The starting design is a helical minibinder of 92 residues, set against a Rieske domain-containing protein from Pseudomonadales.

Target sequence: MFVPLERLLNLEEGYRQRFLIKGLPIVLMVIEGKHILFEDRCPHQGASLFQGALTSDSIRCPRHGFEFDVHTGKAVNANCPELKLLNPAYERDRIGIDL

Starting binder sequence: NAKERREAVVKKAERMARVLENNLMAVVKGSKGEGIREILKRVVKKRRKNFERFLEEAEKAGIKVDKEELRKMYEKRIKEILKVLEKLIKKQ

The predicted pose of the binder on its target:
Amino acid sequence: MFVPLERLLNLEEGYRQRFLIKGLPIVLMVIEGKHILFEDRCPHQGASLFQGALTSDSIRCPRHGFEFDVHTGKAVNANCPELKLLNPAYERDRIGIDL
Amino acid sequence: NAKERREAVVKKAERMARVLENNLMAVVKGSKGEGIREILKRVVKKRRKNFERFLEEAEKAGIKVDKEELRKMYEKRIKEILKVLEKLIKKQ
């Protein structure tokens, strides 16, 4: 089932928005025109990454400073489980997810 | 310093084109539906307006750039990416 998140027209560079879909917190970002979607739970202790500082292609968890590459999910400055990346889906003029 | 500001405007203009190309490619690769061409047209139309606004902001800031050259670059890259995407759509 396709769950729409955002209109494609609104996905400009620097876009960042948080969504709660059936209890699952999700962040959608646009970096260099690429659509990045991940579960908004830091793998370390579950903190939200939405307010995290973005440096180059890494987002920094505000709680303990773990950084994750948003394209691969890999932690870049710690030995930590990966960020859970989600695959975007597209229908009509919307980006979303298939549940 | 004026030279650096002009170079920054040119680099941003080129990045805006690359960002649009990446965005359109992601849409085509992720989509398997009818109406994809209409979606591309709407996105391109909005991004053309954004590019003109960007050029106007640079002018208001007193930064001297060849706006017509930048417009030509932007339109050329749009035409080129749309040709590539049309081939991808036809293979679907």

The binder sits on its first two helices. On helix 1, Arg18 forms a salt bridge with the target's Glu32, Asn22 and Asn23 hydrogen-bond along the target's Glu32, Gly33 and His35, and Val27 rests on the target's Leu8. On helix 2, Ile39 lies against the target's Arg92 and Asp93, Val43 covers the target's Leu9, and Lys46, Arg47 and Asn50 gather around the target's Glu12.

All structures and binding effects here are computed, and experiments would be needed to confirm them. Each variant makes replacements in the binder and is compared with the template, the best design up to that point.

What does Gly30Tyr, on helix 1, do to the complex?

Prediction: It destabilizes the complex severely, leaving no reliable pose. Gly30 only grazes the target's Tyr90. There may be no room for an aromatic ring here, though without a trustworthy structure that remains a guess.

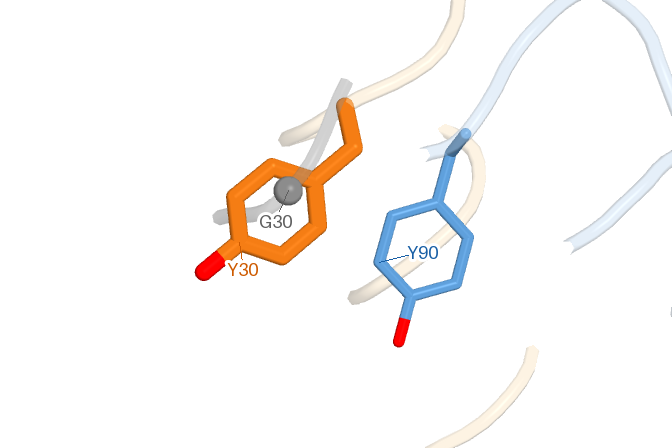
Gly30Tyr near the target's Tyr90, with the old side chain gray, the new one orange and target residues blue. In every panel, a dashed line is a polar contact in that particular model; the discussion ignores those that don't recur across predictions.

How does Ala26Leu, one turn earlier, fare?

Prediction: Affinity is lower. Ala26 brushes the target's His35 and Tyr90, and leucine adds only a glancing contact with the target's Gly33. The extra bulk finds no firm packing and may hold the helix away from the surface.

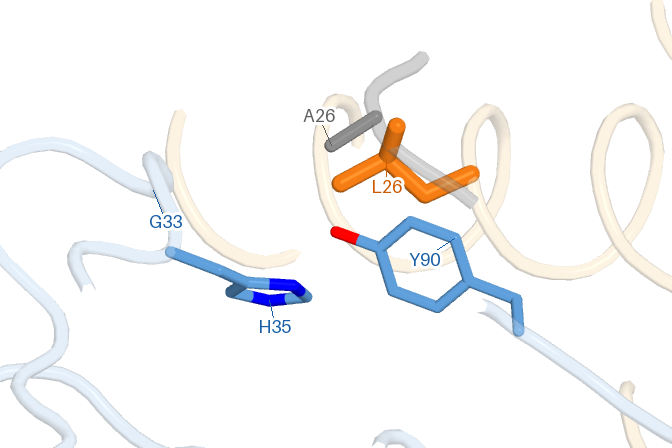
Ala26Leu beside the target's Gly33, His35 and Tyr90.

What comes of Ile39Thr, on helix 2?

Prediction: Affinity is essentially unchanged, and the template stays. Threonine keeps isoleucine's contact with the target's Asp93 but loses the one with Arg92. A smaller polar group seems acceptable beside these charged residues.

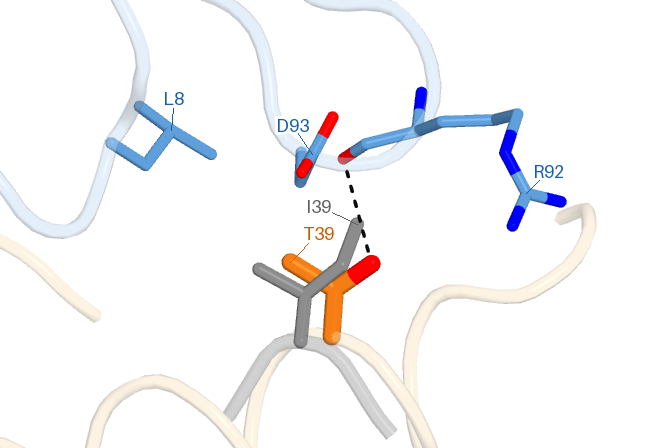
Ile39Thr with the target's Leu8, Arg92 and Asp93.

And Asn50Arg, farther along helix 2?

Prediction: The replacement destabilizes the complex. Asn50 hydrogen-bonds to the target's Glu12, whereas arginine lies against it and forms a salt bridge. That looks attractive, but the binder's Lys46 and Arg47 already pair with this glutamate, so another positive charge may crowd them.

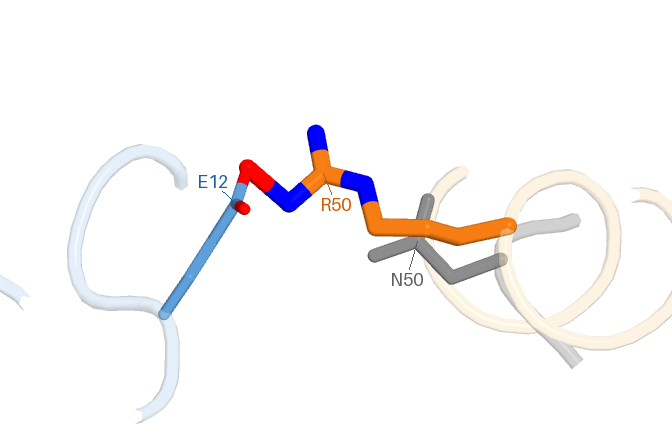
Asn50Arg and the target's Glu12.

Does Ile36Val, on helix 2, make a difference?

Prediction: Affinity is higher, and this variant becomes the template. Neither side chain has a lasting contact with the target, so the effect is probably indirect, perhaps through how the helices settle together. The binder's Asn23 gains a hydrogen bond to the backbone of the target's Leu8, while Arg15 and Val19 reach the target's Glu32 and Val30, respectively. The binder's Asn22 and Val27 give up their contacts.

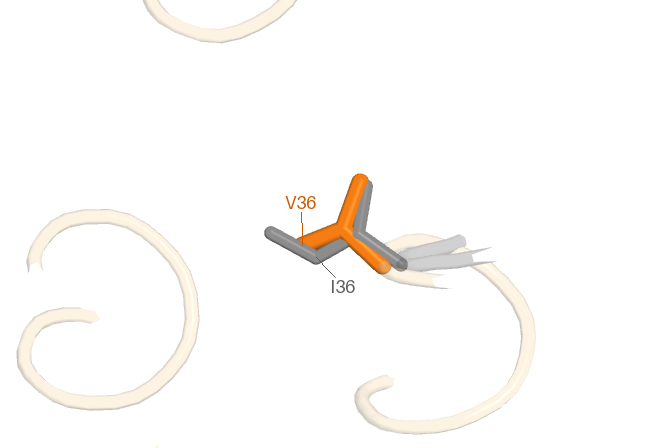
Ile36Val, with the old binder laid onto the new pose and no target residue close enough to draw.

What follows from Ile39Leu on this template?

Prediction: Affinity is much lower. Both side chains rest on the target's Asp93, so the local contact explains little. Elsewhere, the binder's Asn23 lets go of the target's Leu8, and Val19 leaves the target's Val30. Leucine's different branching may shift the pose in this setting.

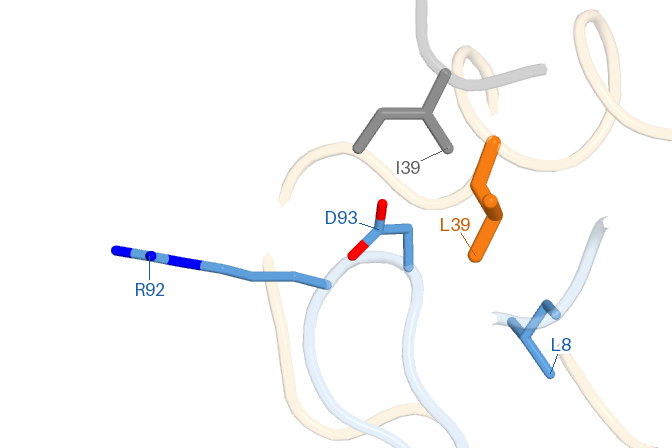
Ile39Leu among the target's Leu8, Arg92 and Asp93.

How do Ala26Glu, Val36Ile, Arg47Gly and Lys49Glu act together?

Prediction: They strongly destabilize the complex. Glu26 keeps alanine's contact with the target's Tyr90 but loses Leu8. Gly47 gives up arginine's hydrogen bonds to the backbone of the target's Leu8, Leu9 and Leu11. Positions 36 and 49 stay clear of the target, although Val36Ile reverses the earlier gain. No single replacement can be assigned the blame.

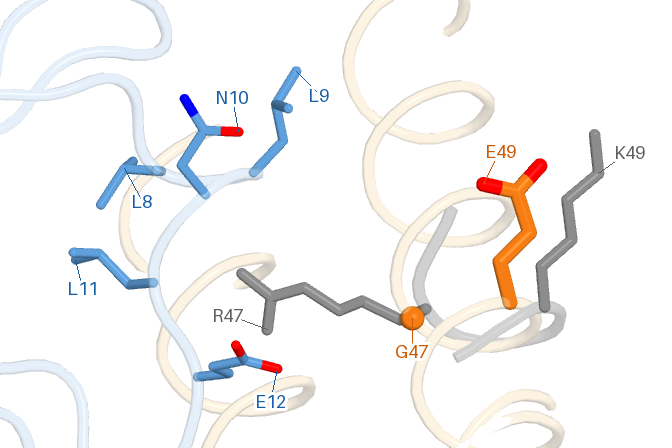
Arg47Gly and Lys49Glu with the target's stretch from Leu8 to Glu12.

What about Ala2Pro with Val19Ala, both on helix 1?

Prediction: The pair stabilizes the complex and is carried forward. Position 2 does not engage the target. Val19 touches the target's Glu12, Glu13, Val30 and Gly33, while alanine touches only Glu13. The binder's Lys12 and Lys29 now meet the target's Glu13 and Tyr90, respectively. A smaller residue may let the helix lie better along its length, but the proline could also contribute.

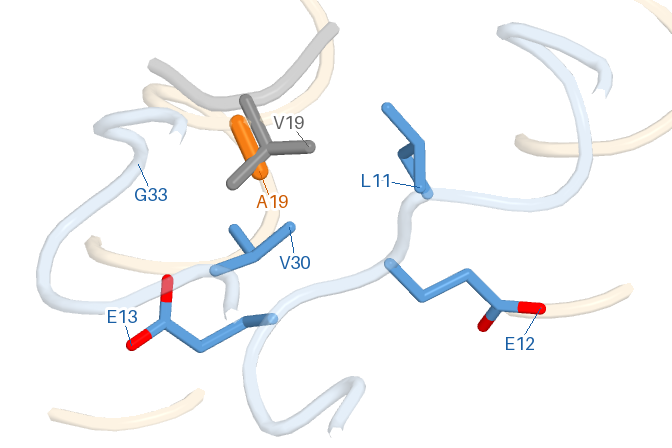
Val19Ala facing the target's Glu12, Glu13, Val30 and Gly33.

What is the effect of Val43Met, on helix 2?

Prediction: Affinity falls sharply. Methionine sits on the target's Leu9 just as valine does, but the new contacts made by the binder's Lys12 and Lys29 disappear. Both side chains are hydrophobic, which suggests that the greater length of methionine disturbs the fit.

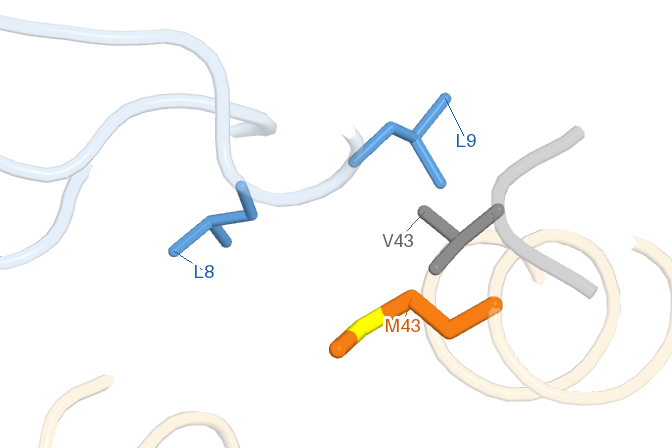
Val43Met next to the target's Leu8 and Leu9.

Where do Met25Arg, Ala26Glu, Val43Met and Arg47Gly lead?

Prediction: The combination destabilizes the complex. Position 25 stays off the target, Glu26 loses the target's Leu8, and Gly47 loses arginine's backbone hydrogen bonds. Met43 spreads over the target's Leu8 and Leu9, yet the binder's Lys12 and Lys29 again disengage. The result agrees with that of Val43Met alone, without separating the individual effects.

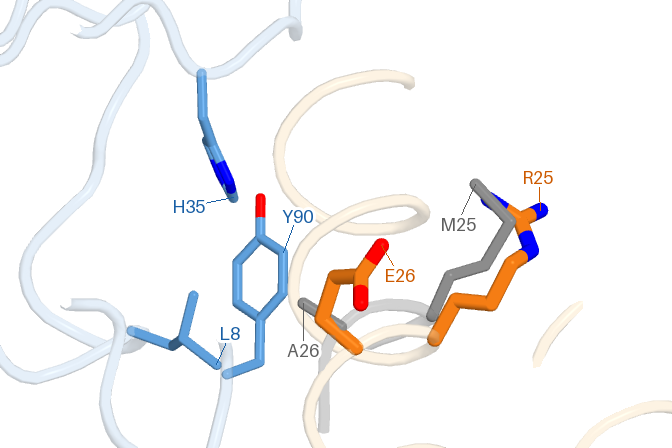
Ala26Glu and Met25Arg with the target's Leu8, His35 and Tyr90.

What happens when Ala26Leu is paired with Glu34Asn, in the loop after helix 1?

Prediction: Affinity is lower. Leu26 meets the same target residues as alanine, Leu8 and Tyr90, and Asn34 loses glutamate's faint contact with the target's Arg92. The binder's Lys12 and Lys29 also lose their partners. Bulk at position 26 is a plausible cause, though the loop replacement may share in it.

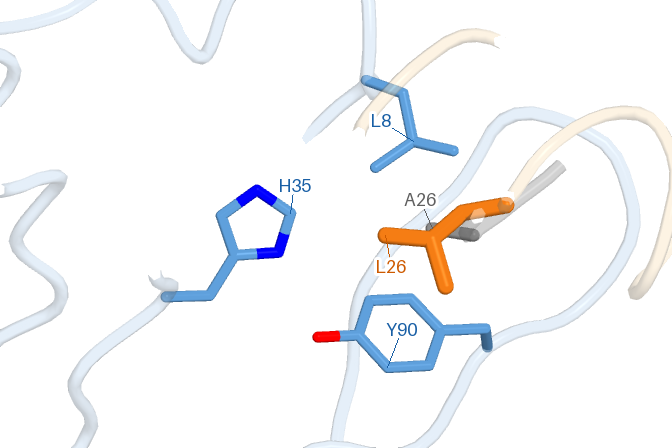
Ala26Leu alongside the target's Leu8, His35 and Tyr90.

How does the set Ala17Gly, Ile39Leu, Val43Met and Arg47Gly compare?

Prediction: It destabilizes the complex. Position 17 makes no steady contact, Leu39 keeps the target's Asp93 but loses Arg92, and Gly47 drops arginine's hydrogen bonds. Met43 reaches the target's Leu8 as well as Leu9. As in the other variants carrying Met43, the binder's Lys12 and Lys29 come away, making methionine a suspect.

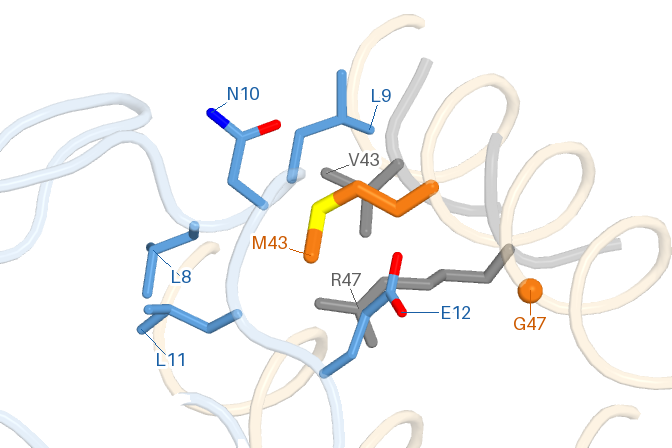
Arg47Gly and Val43Met along the target's Leu8 to Glu12.

What does Arg15Glu, on helix 1, bring?

Prediction: Affinity is lower. Arg15 lies against the target's Glu13 and Glu32 and forms a salt bridge with Glu13. Glutamate touches the same residues but puts a negative charge between them, so repulsion probably takes the place of attraction.

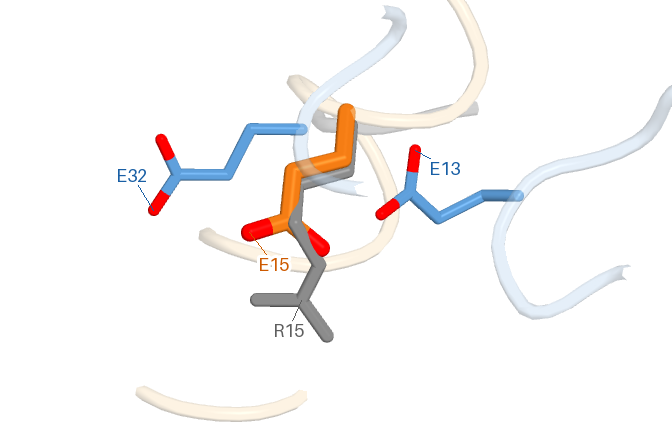
Arg15Glu with the target's Glu13 and Glu32.

How does the complex respond to Ala26Gly?

Prediction: It is stabilized, and Gly26 enters the template. Alanine presses on the target's Leu8 and Tyr90, whereas glycine just skims these and Arg92. The binder's Asn23 regains its packing against the target's Leu8, though Lys12 leaves the target's Glu13. Glycine usually costs a helix some stability, but a closer approach may outweigh that here, consistent with the poorer predictions for variants carrying leucine or glutamate.

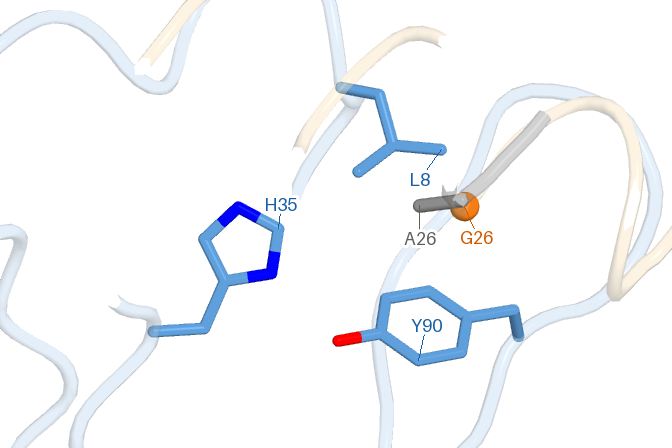
Ala26Gly near the target's Leu8, His35 and Tyr90.

What does Ile39Leu do with Gly26 in place?

Prediction: Affinity is lower than the template's. Leucine adds the target's Arg92 to isoleucine's contact with Asp93, and the binder's Asn22 picks up the target's Gly33. These added contacts do not account for the loss.

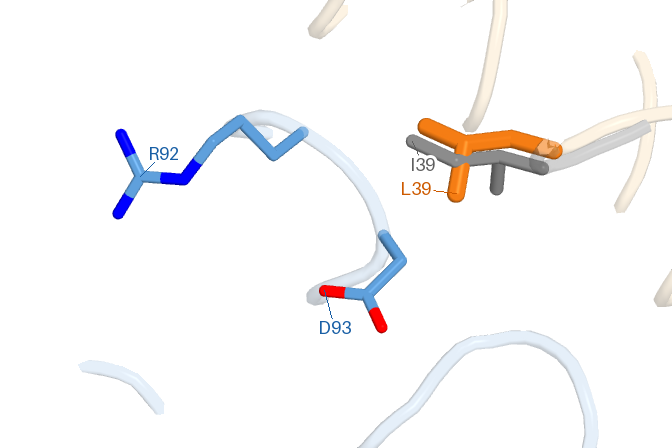
Ile39Leu against the target's Arg92 and Asp93.

And Ile39Leu together with Arg42Glu, Arg47Gly and Ile81Val?

Prediction: The combination stabilizes the complex and becomes the template. Leu39 again covers the target's Arg92 and Asp93. Glu42 grazes the target's Leu9, where arginine had no steady contact, and position 81, on helix 3, stays off the interface. Gly47 gives up arginine's backbone hydrogen bonds, and the binder's Val27 leaves the target's Leu8. The contacts offer no clear reason for the gain. Since Leu39 alone is predicted to weaken binding, the other replacements evidently offset it or change its setting.

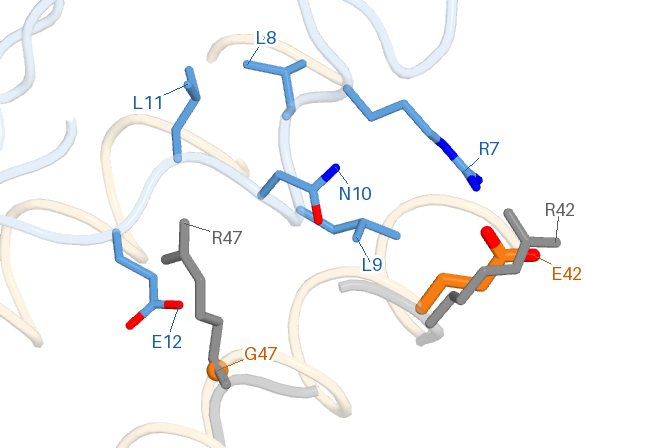
Arg47Gly and Arg42Glu with the target's Arg7 to Glu12.

This last variant is the best overall, with a confidently modelled interface and a predicted affinity far above that of the starting design. It carries Ala2Pro, Val19Ala, Ala26Gly, Ile36Val, Ile39Leu, Arg42Glu, Arg47Gly and Ile81Val.

Final binder sequence: NPKERREAVVKKAERMARALENNLMGVVKGSKGEGVRELLKEVVKKGRKNFERFLEEAEKAGIKVDKEELRKMYEKRIKEVLKVLEKLIKKQ

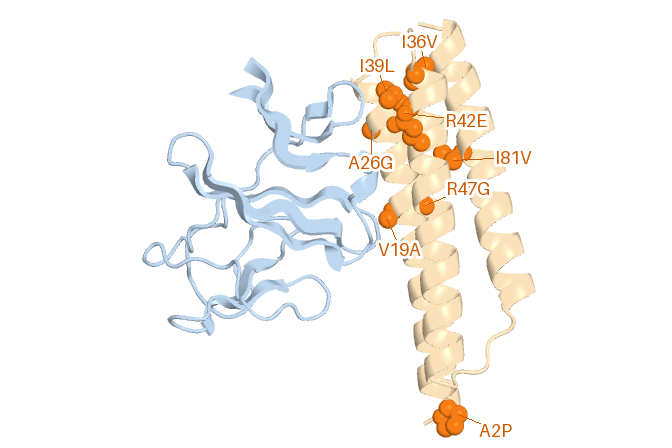
The whole final complex, with the target pale blue, the binder pale orange and side chains that differ from the start as orange spheres.

So what does this target want from a binder?

The predictions favor a close-lying helix 1 with little bulk on its contact face. Glycine suits binder positions 26 and 30, and Gly30 ends up in a backbone hydrogen bond with the target's Arg92. Alanine works at 19, though it is tested only together with Pro2. Positive side chains at 15 and 18 pair with the target's Glu13 and Glu32. Asn22 and Asn23 supply hydrogen bonds to the target's backbone at Gly33, Leu8 and Leu11 and to His35, while Lys29 rests on the target's Tyr90.

On helix 2, the predictions favor compact valine at 43, over the target's Leu9, and at 36, away from the interface. Lys46 lies on the target's Leu9 and hydrogen-bonds to Asn10, while neutral Asn50 and positive Arg53 meet the target's Glu12. Position 39, beside the target's Arg92 and Asp93, tolerates isoleucine or threonine. Leucine there and glycine at 47 are favored only within the final combination.

The predictions argue against large side chains at 26 and 30, methionine at 43, a negative charge at 15 and arginine at 50. On this surface, an added contact or salt bridge is a poor guide to predicted affinity, and the fit of the whole helix appears to matter more.